# Editing a nanobody against D,D-heptose 1,7-bisphosphate phosphatase

Our target was D,D-heptose 1,7-bisphosphate phosphatase from Bacteroidota: MKKAIFLDRDGVLIDNSKHYYIYRKEAVEFVDGIFENLRLLKAQGYSFFIVTNQGGIAKNQYGHEEVATIHRYIQESFQQEGIHFDDIYYCPHHDSVEPCLCRKPSSLMLEKLIAKHGIDPTQSYLIGDRQSDIQAAQNAGVKGIQITANSNMKSFIQKLLSS

Our starting binder was this nanobody: QVQLVESGGGSVQAGGSLRLSCAASGTISSILEMGWFRQAPGKEREGVAALNVGYGDTYYADSVKGRFTVSLDNAKNTVYLQMNSLKPEDTALYYCAANEFSIFPWNLPSFYDYWGQGTQVTVSA

Predicted structure:
């Protein structure tokens, strides 16, 4: 079975300090150190997945096409740095608009990826910047890591590599 | 650099209580989690309790749940462990630990960045 790193998008892969919604390529800035940190995890045999809440769709701030464009740009940018994402799931819903089964802290997106890709949740991590990420990980039997939004996750990488 | 200093250890009889303190100093603004670990002679260090600094969420080992309470005094940058209904099995060196990220499960000592020197708790029958 595979071991995986599940990653939140905003505040983890791309910097969200300047824009509440990121739906245009020009607004994408990658978090400091993210390429090197993921290369270190790749060297340890982890597969990479993106799991993100995109509730701006429900709030009519952008659409699925904008999300697809941003995710393609992210995938291409990371590929140029030697990192491949095996899959990406996003939730287009928001609690203020309608209930859903997939928005984090629900574990549904993680459970689907675990089943689809033959992932061992006990050897896997979810990295996010919010408590909803930790709760989603907990509900899926995956280790949850909460970092400060937009920070370099070097300290976690160093601890994981030494263990 | 973060420094952690434990205090409050000692000897008590079974059924007694102790309150441990862990004073944090230095560059503590980066800390997201603080916790308590313990190590009995010949055993591995194990998690006792932990607290998320921002939200105040607490976590406990099953063996201490209902008997121990972890809390934080933000004004003093001090985390406490209130230990009630102590048993001989609670005898150990108790360490305070802190981390720049929050982790679940909370009880993995290899992921904590900062450690105190420990305070001894001895519970006699």
């Amino acid at each position: 079975m595979k071991k995986a790193i599940f990653l939140d998008r905003d505040g983890v892969l791309i910097d969200n300090s300047k824009h509440y919604y990121i739906y245009r390529k020009e607004a994408v800035e990658f978090v400091d150190g993210i390429f090197e940190n993921l290369r270190l995890l790749k060297a340890q045999g982890y597969s990479f997945f993106i799991v993100t809440n995109q509730g701006g769709i429900a709030k009519n701030q952008y659409g699925h096409e904008e999300v697809a464009t941003i995710h393609r740009y992210i995938q291409e940018s990371f590929q140029q740095e030697g990192i491949h994402f095996d899959d990406i799931y996003y939730c287009p819903h928001h609690d203020s608009v309608e209930p859903c089964l997939c928005r984090k802290p629900s574990s549904l997106m993680l459970e689907k990826l675990i089943a689809k890709h033959g992932i061992d949740p006990t050897q896997s991590y979810l990295i996010g910047d919010r408590q909803s990420d930790i709760q989603a990980a907990q509900n899926a039997g995956v280790k949850g890591i909460q970092i400060t939004a937009n920070s370099n996750m070097k300290s976690f990488i160093q601890k994981l590599l030494s263990s | 650099q973060v420094q952690l200093v434990e205090s409050g250890g000692g000897s008590v009889q079974a059924g007694g209580s102790l309150r441990l303190s862990c004073a944090a100093s230095g560059t503590i603004s980066s800390i997201l989690e603080m916790g308590w670990f313990r190590q009995a002679p010949g055993k591995e260090r194990e998690g006792v309790a932990a607290l998320n600094v921002g939200y105040g969420d607490t976590y406990y080992a099953d063996s201490v749940k209902g008997r121990f309470t972890v809390s934080l005094d933000n004004a003093k940058n001090t985390v406490y462990l209130q230990m009630n209904s102590l048993k001989p099995e609670d005898t150990a060196l108790y360490y305070c630990a802190a981390n720049e990220f929050s982790i679940f499960p909370w009880n993995l000592p290899s992921f904590y960045d900062y450690w105190g020197q420990g305070t001894q708790v001895t519970v006699s029958a």

The site lay around a target strand, K143 to Q146. Nearby helices supplied Q131, I134, Q138, S155, F156 and K159, and loops added D129, R130, I147, T148 and S151. I'll number each chain sequentially, without an antibody scheme.

Every structure and binding outcome here was computed rather than measured. Each variant was compared with the parent, meaning the best design so far. At the outset, the nanobody could not be placed reliably on the target, so its residues had no contacts we could trust.

## L32S and D57N

We began with a leucine changed to serine in CDR1 and an aspartate changed to asparagine in CDR2. Relative to the parent, the pair was predicted to disfavor complex formation. Placement remained uncertain, neither edit could be blamed alone, and both were dropped.

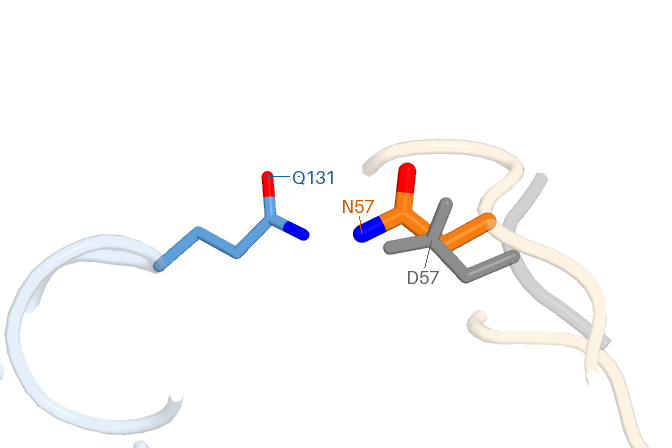
D57N beside target Q131, with the old side chain gray, the new one orange and the target residue blue. Each close-up shows one of several predicted models, with close polar atoms joined by dashes; the description keeps to bonds found in a majority of the models.

## I103V

This edit trimmed one carbon from a CDR3 isoleucine. Given I103V, the binder was expected to bind worse. No dependable contacts emerged to explain why, and isoleucine stayed.

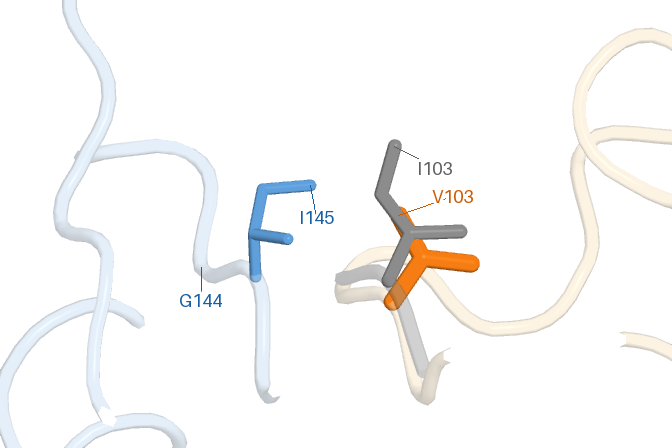
I103V with target G144 and I145.

## L108R

Here a hydrophobic CDR3 leucine became a positively charged arginine. With L108R introduced, predicted affinity fell. The variant had no settled position on the target to suggest a cause, and it was discarded.

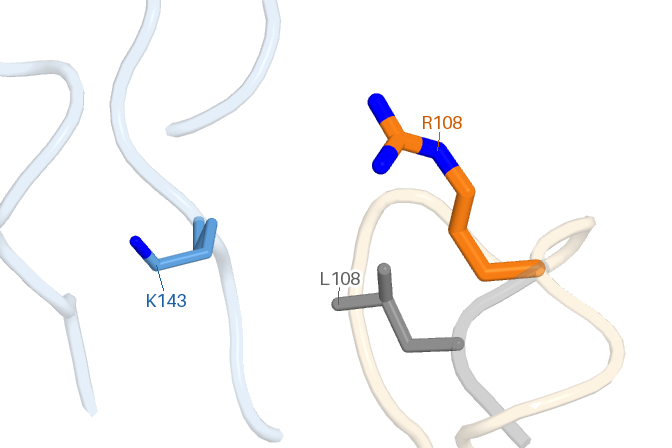
L108R with target K143.

## N52Q and F111R

Let's talk about N52Q and F111R, which lengthened a CDR2 amide and traded a CDR3 aromatic ring for a charge. Together they hurt predicted binding. The complex was still too uncertain to interpret, and the parent stood.

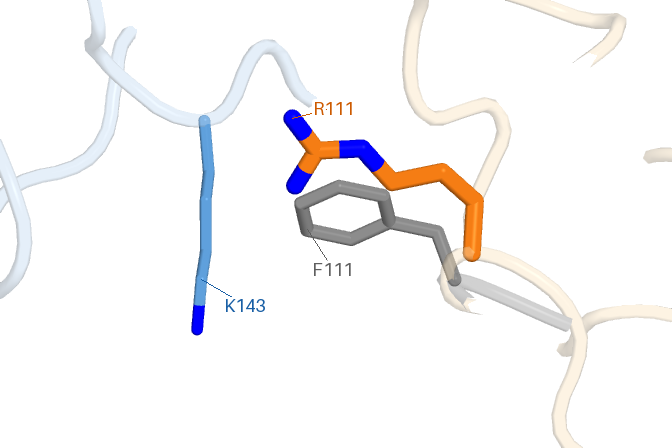
F111R with target K143, the old binder laid onto the new pose.

## Y55D

Next, a CDR2 tyrosine became aspartate. Relative to the parent, Y55D seemed to leave modelled complex formation about unaffected. The aspartate only grazed target Q131, perhaps too lightly to matter, and was not carried forward.

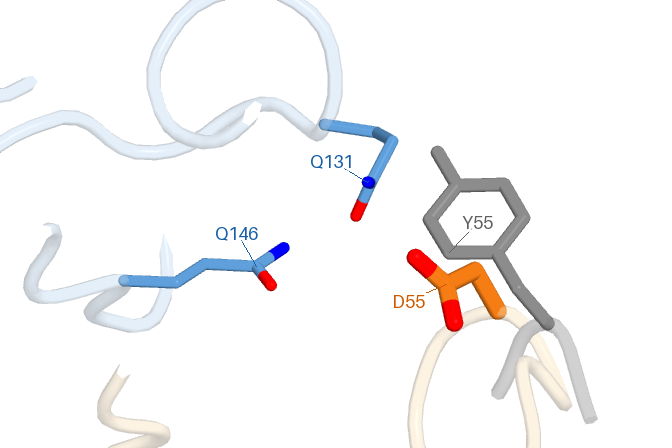
Y55D with target Q131 and Q146.

## F101L

This CDR3 edit removed an aromatic ring but kept the side chain hydrophobic. Given F101L, the nanobody was predicted to bind worse, so phenylalanine stayed. Its size or flat shape may have mattered, though there were no reliable contacts to check.

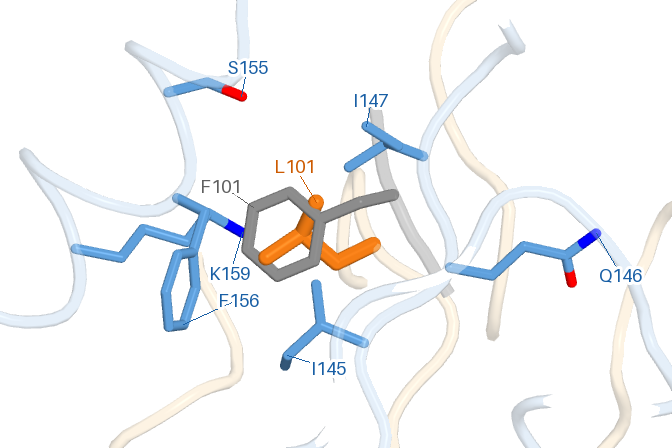
F101L among target I145, S155, F156 and K159.

## F104I

Another CDR3 phenylalanine became a branched isoleucine. With F104I introduced, computed affinity fell, and the edit was dropped. Placement stayed unresolved, but hydrophobicity alone apparently could not substitute for the ring.

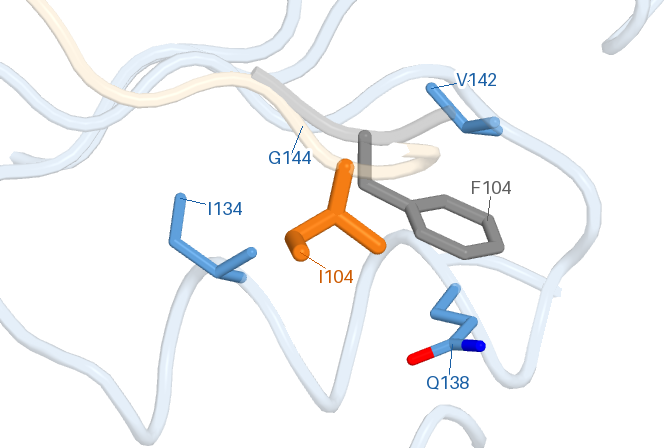
F104I with target I134, Q138, V142 and G144.

## F101T

Let's return to binder F101, this time replaced by small, polar threonine. That hurt predicted binding and was not kept. Contacts were again uncertain, although the leucine and threonine results both suggested a preference for the larger aromatic group.

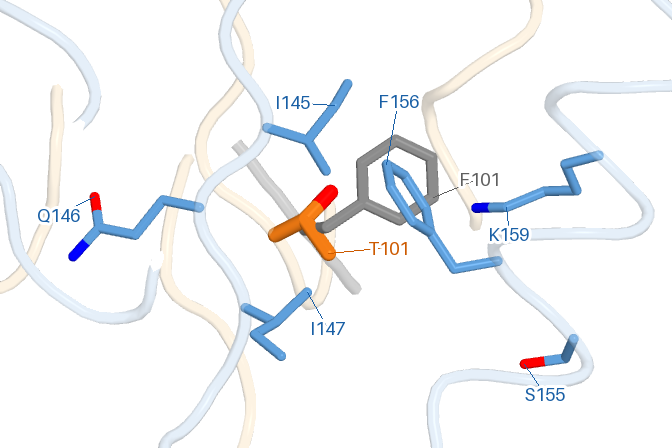
F101T among target I145, S155, F156 and K159.

## L32A and Y55N

These edits shrank a side chain each in CDR1 and CDR2. Against the parent, they were predicted to disfavor complex formation. No trustworthy arrangement emerged to explain the loss, and both were set aside.

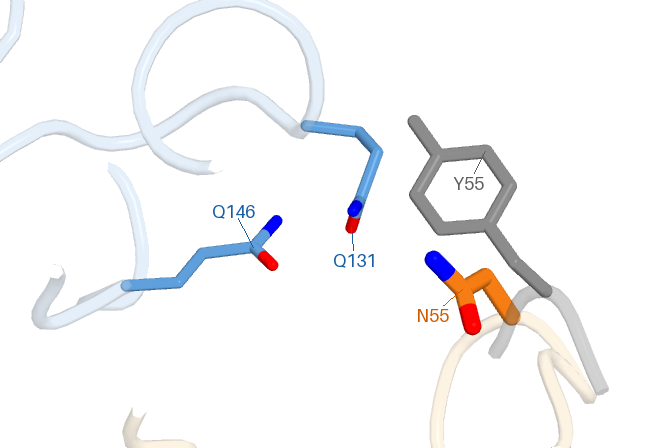
Y55N with target Q131 and Q146.

## S102P

Here a CDR3 serine became proline. Given S102P, the binder was expected to bind worse, and serine stayed. There were no firm contacts to read, but proline restricts the backbone and lacks an amide hydrogen to donate, and either could have been costly.

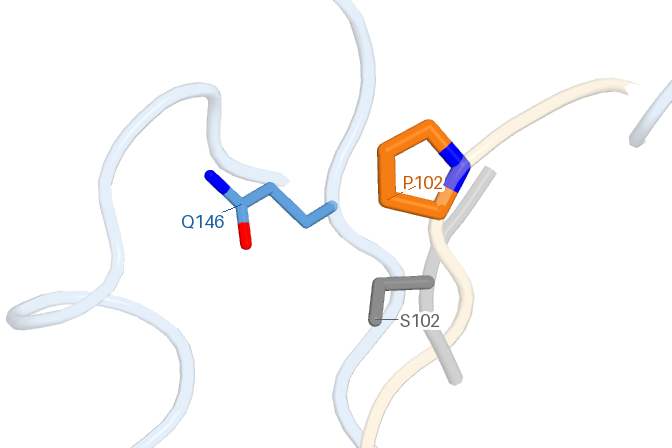
S102P with target Q146.

## Y112P

Further along CDR3, a tyrosine with no assignable partner also became proline. With Y112P introduced, predicted affinity rose, and this variant became the parent.

Now the nanobody could be placed, with the backbone of P112 hydrogen-bonded to target K159. Since that bond did not use the side chain, I'd infer that removing tyrosine or reshaping the loop helped CDR3 settle against the target.

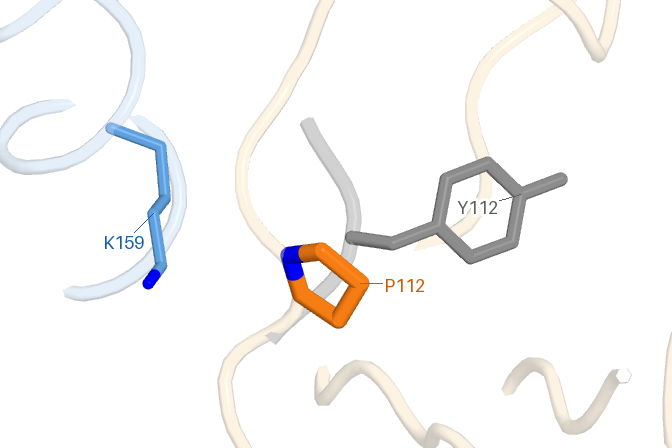
Y112P with target K159.

## S102A

Let's talk about S102A. In the new parent, binder S102 made a backbone-to-backbone hydrogen bond with target Q146. The edit left predicted binding essentially unchanged and was not adopted.

Alanine preserved that bond and rested against Q146. The serine hydroxyl therefore looked dispensable, whereas proline may earlier have disturbed the backbone this pairing needed.

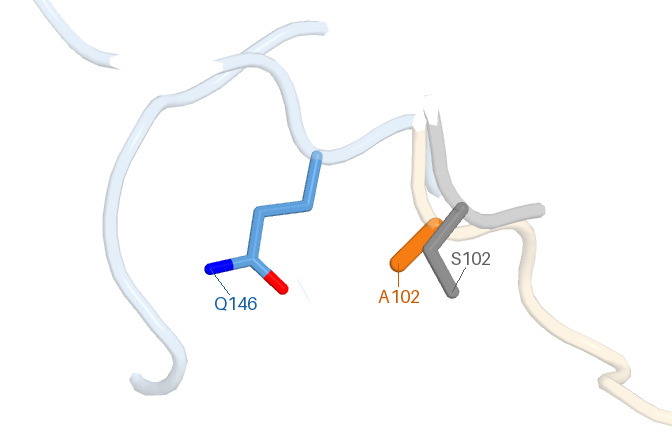
S102A with target Q146.

## I103V on the Y112P parent

The valine edit came up again, now with binder I103 lying against target I145. Relative to this parent, it seemed to leave computed complex formation unaffected, and isoleucine stayed.

Valine still reached I145, so either of these similarly branched side chains apparently sufficed. The contacts did not explain the earlier loss, but notice that the same edit fared differently in different parents.

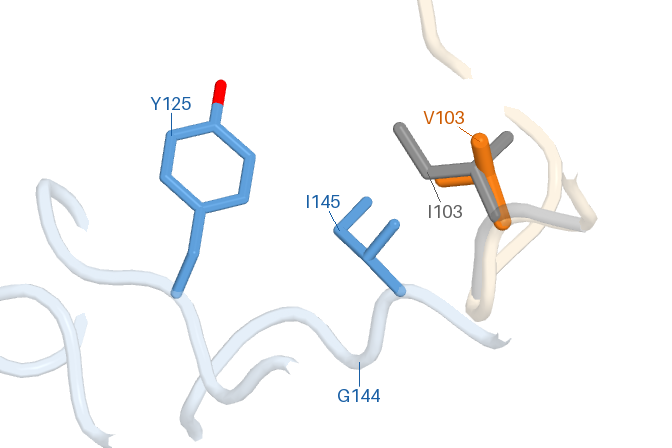
I103V with target Y125, G144 and I145.

## I103L and F104H

These edits changed neighbors in CDR3. Binder I103 touched target I145, while F104 nestled against target I134 and Q138 and paired its backbone with that of G144. Given both edits, the nanobody was predicted to bind far worse, and the parent stood.

The variant lost its defined placement. More polar histidine may have suited the hydrophobic I134 poorly, or leucine's different branching may have fitted badly against I145. We could not separate the two.

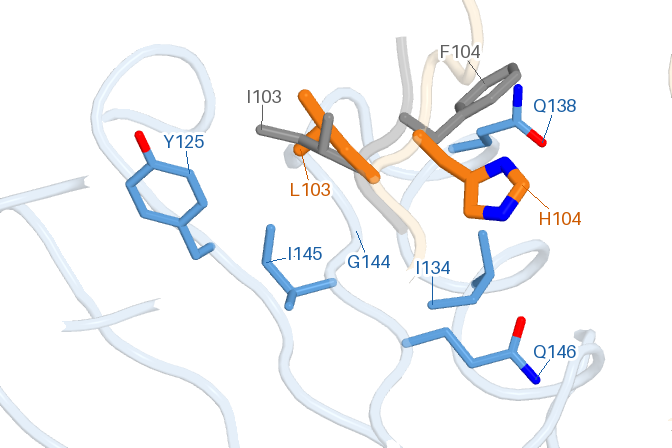
F104H and I103L with target I134, Q138, G144 and I145.

## L32T and P112Q

Before these edits, binder L32 leaned on target Q146 and I147, and binder P112 made its backbone hydrogen bond to K159. With L32T and P112Q introduced, predicted affinity rose sharply, and both passed into the new parent.

T32 kept leucine's partners, while Q112 made no lasting target contact. Elsewhere, binder S30 gained a backbone hydrogen bond to target T148, and binder Y55 gained packing against target I134 and a hydrogen bond to the R130 backbone.

Compact threonine may have let CDR1 and CDR2 sit closer, or glutamine may have relaxed CDR3; neither edit was tested alone. Serine and alanine at 32 had appeared in losing pairs on the starting design, so we cannot simply conclude that smaller was better. The P112 bond, meanwhile, was evidently expendable here.

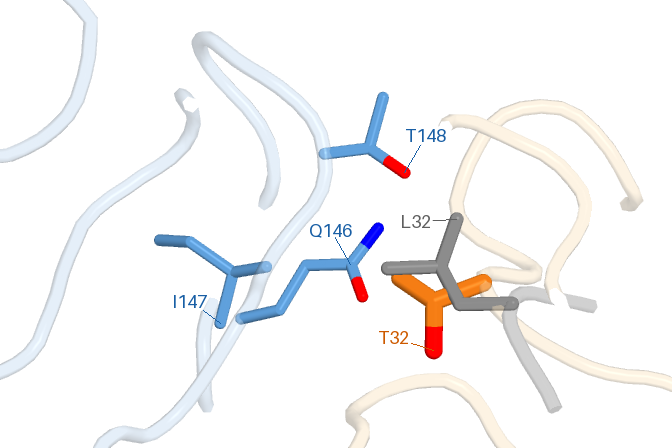
L32T with target Q146, I147 and T148.

## E33Y and G54L

Let's turn to E33Y in CDR1 and G54L in CDR2. Binder E33 had no consistent target partner, and G54 only brushed target Q146. The pair badly hurt predicted binding and was discarded.

The nanobody could no longer be positioned with confidence. Added bulk may have crowded the region around Q146, or CDR2 may have needed glycine's flexibility, but the sparse contacts could not settle it.

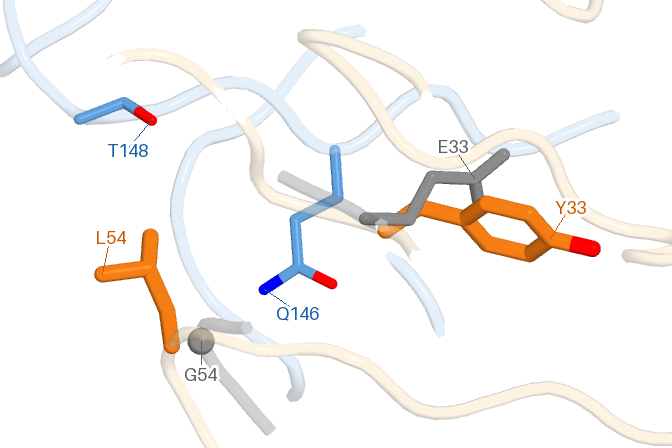
G54L and E33Y with target Q146 and T148.

## F101N and F111L

These edits replaced two CDR3 rings. Binder F101 sat among target I145, S155, F156 and K159, and binder F111 also lay against K159. Relative to the parent, the pair was predicted to strongly disfavor complex formation, so neither was kept.

No reliable complex remained. Small, polar asparagine probably covered that largely hydrophobic patch poorly, consistent with the earlier losses for leucine and threonine at 101. Removing the ring beside the lysine may have contributed too.

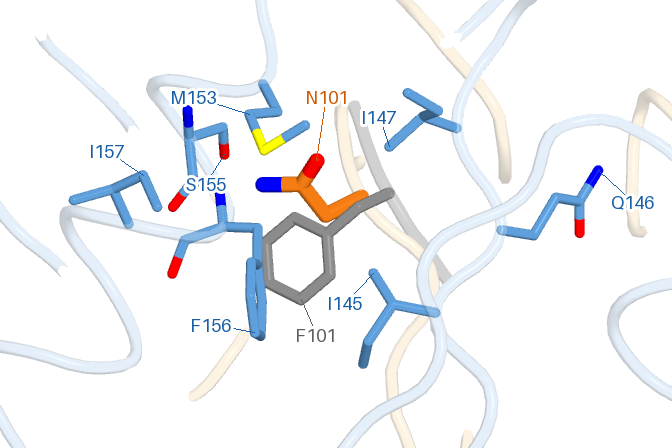
F101N with target I145, S155 and F156, the variant laid onto the earlier design's pose.

## What this target wants from a binder

The best design overall came from the L32T and P112Q variant. It differed from the start by L32T and Y112Q and was predicted to bind far better, although its modelled interface carried only moderate confidence.

Here is its sequence: QVQLVESGGGSVQAGGSLRLSCAASGTISSITEMGWFRQAPGKEREGVAALNVGYGDTYYADSVKGRFTVSLDNAKNTVYLQMNSLKPEDTALYYCAANEFSIFPWNLPSFQDYWGQGTQVTVSA

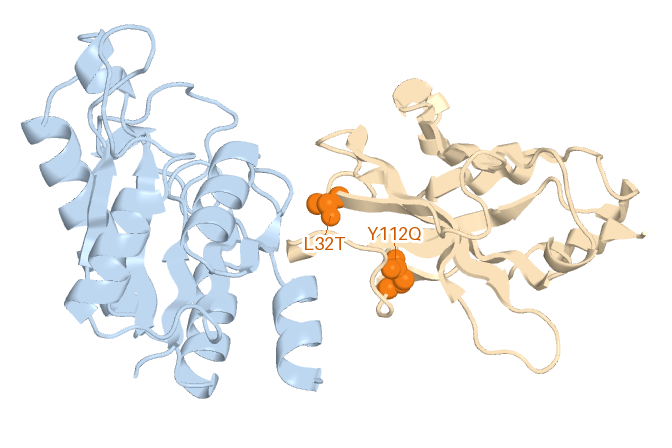
The whole final complex, with the target pale blue, the binder pale orange and the L32T and Y112Q side chains as orange spheres.

So what should you take away? The predictions favored a CDR3 that paired its backbone with the target strand, binder S102 with Q146 and binder F104 with G144. Hydrophobic side chains surrounded that pairing: phenylalanine at 101 against target I145 and F156, isoleucine at 103 against I145, and phenylalanine at 104 against I134. On the Y112P parent, alanine also served at 102 and valine at 103.

Around this core, the favored design set compact T32 against target Q146 and I147, and aromatic Y55 against target R130, Q131, I134 and Q146. Binder S30, N52 and D113 hydrogen-bonded to target T148, Q146 and S155, respectively, while binder F111 covered K159. Position 112 needed no steady target contact, though both improved designs lacked its original tyrosine.

The predictions argued against proline at 102, arginine at 108, and giving up phenylalanine at 101 or 104. More tentatively, because the edits came in pairs, they also disfavored adding bulk at 33 and 54 or removing the ring at 111.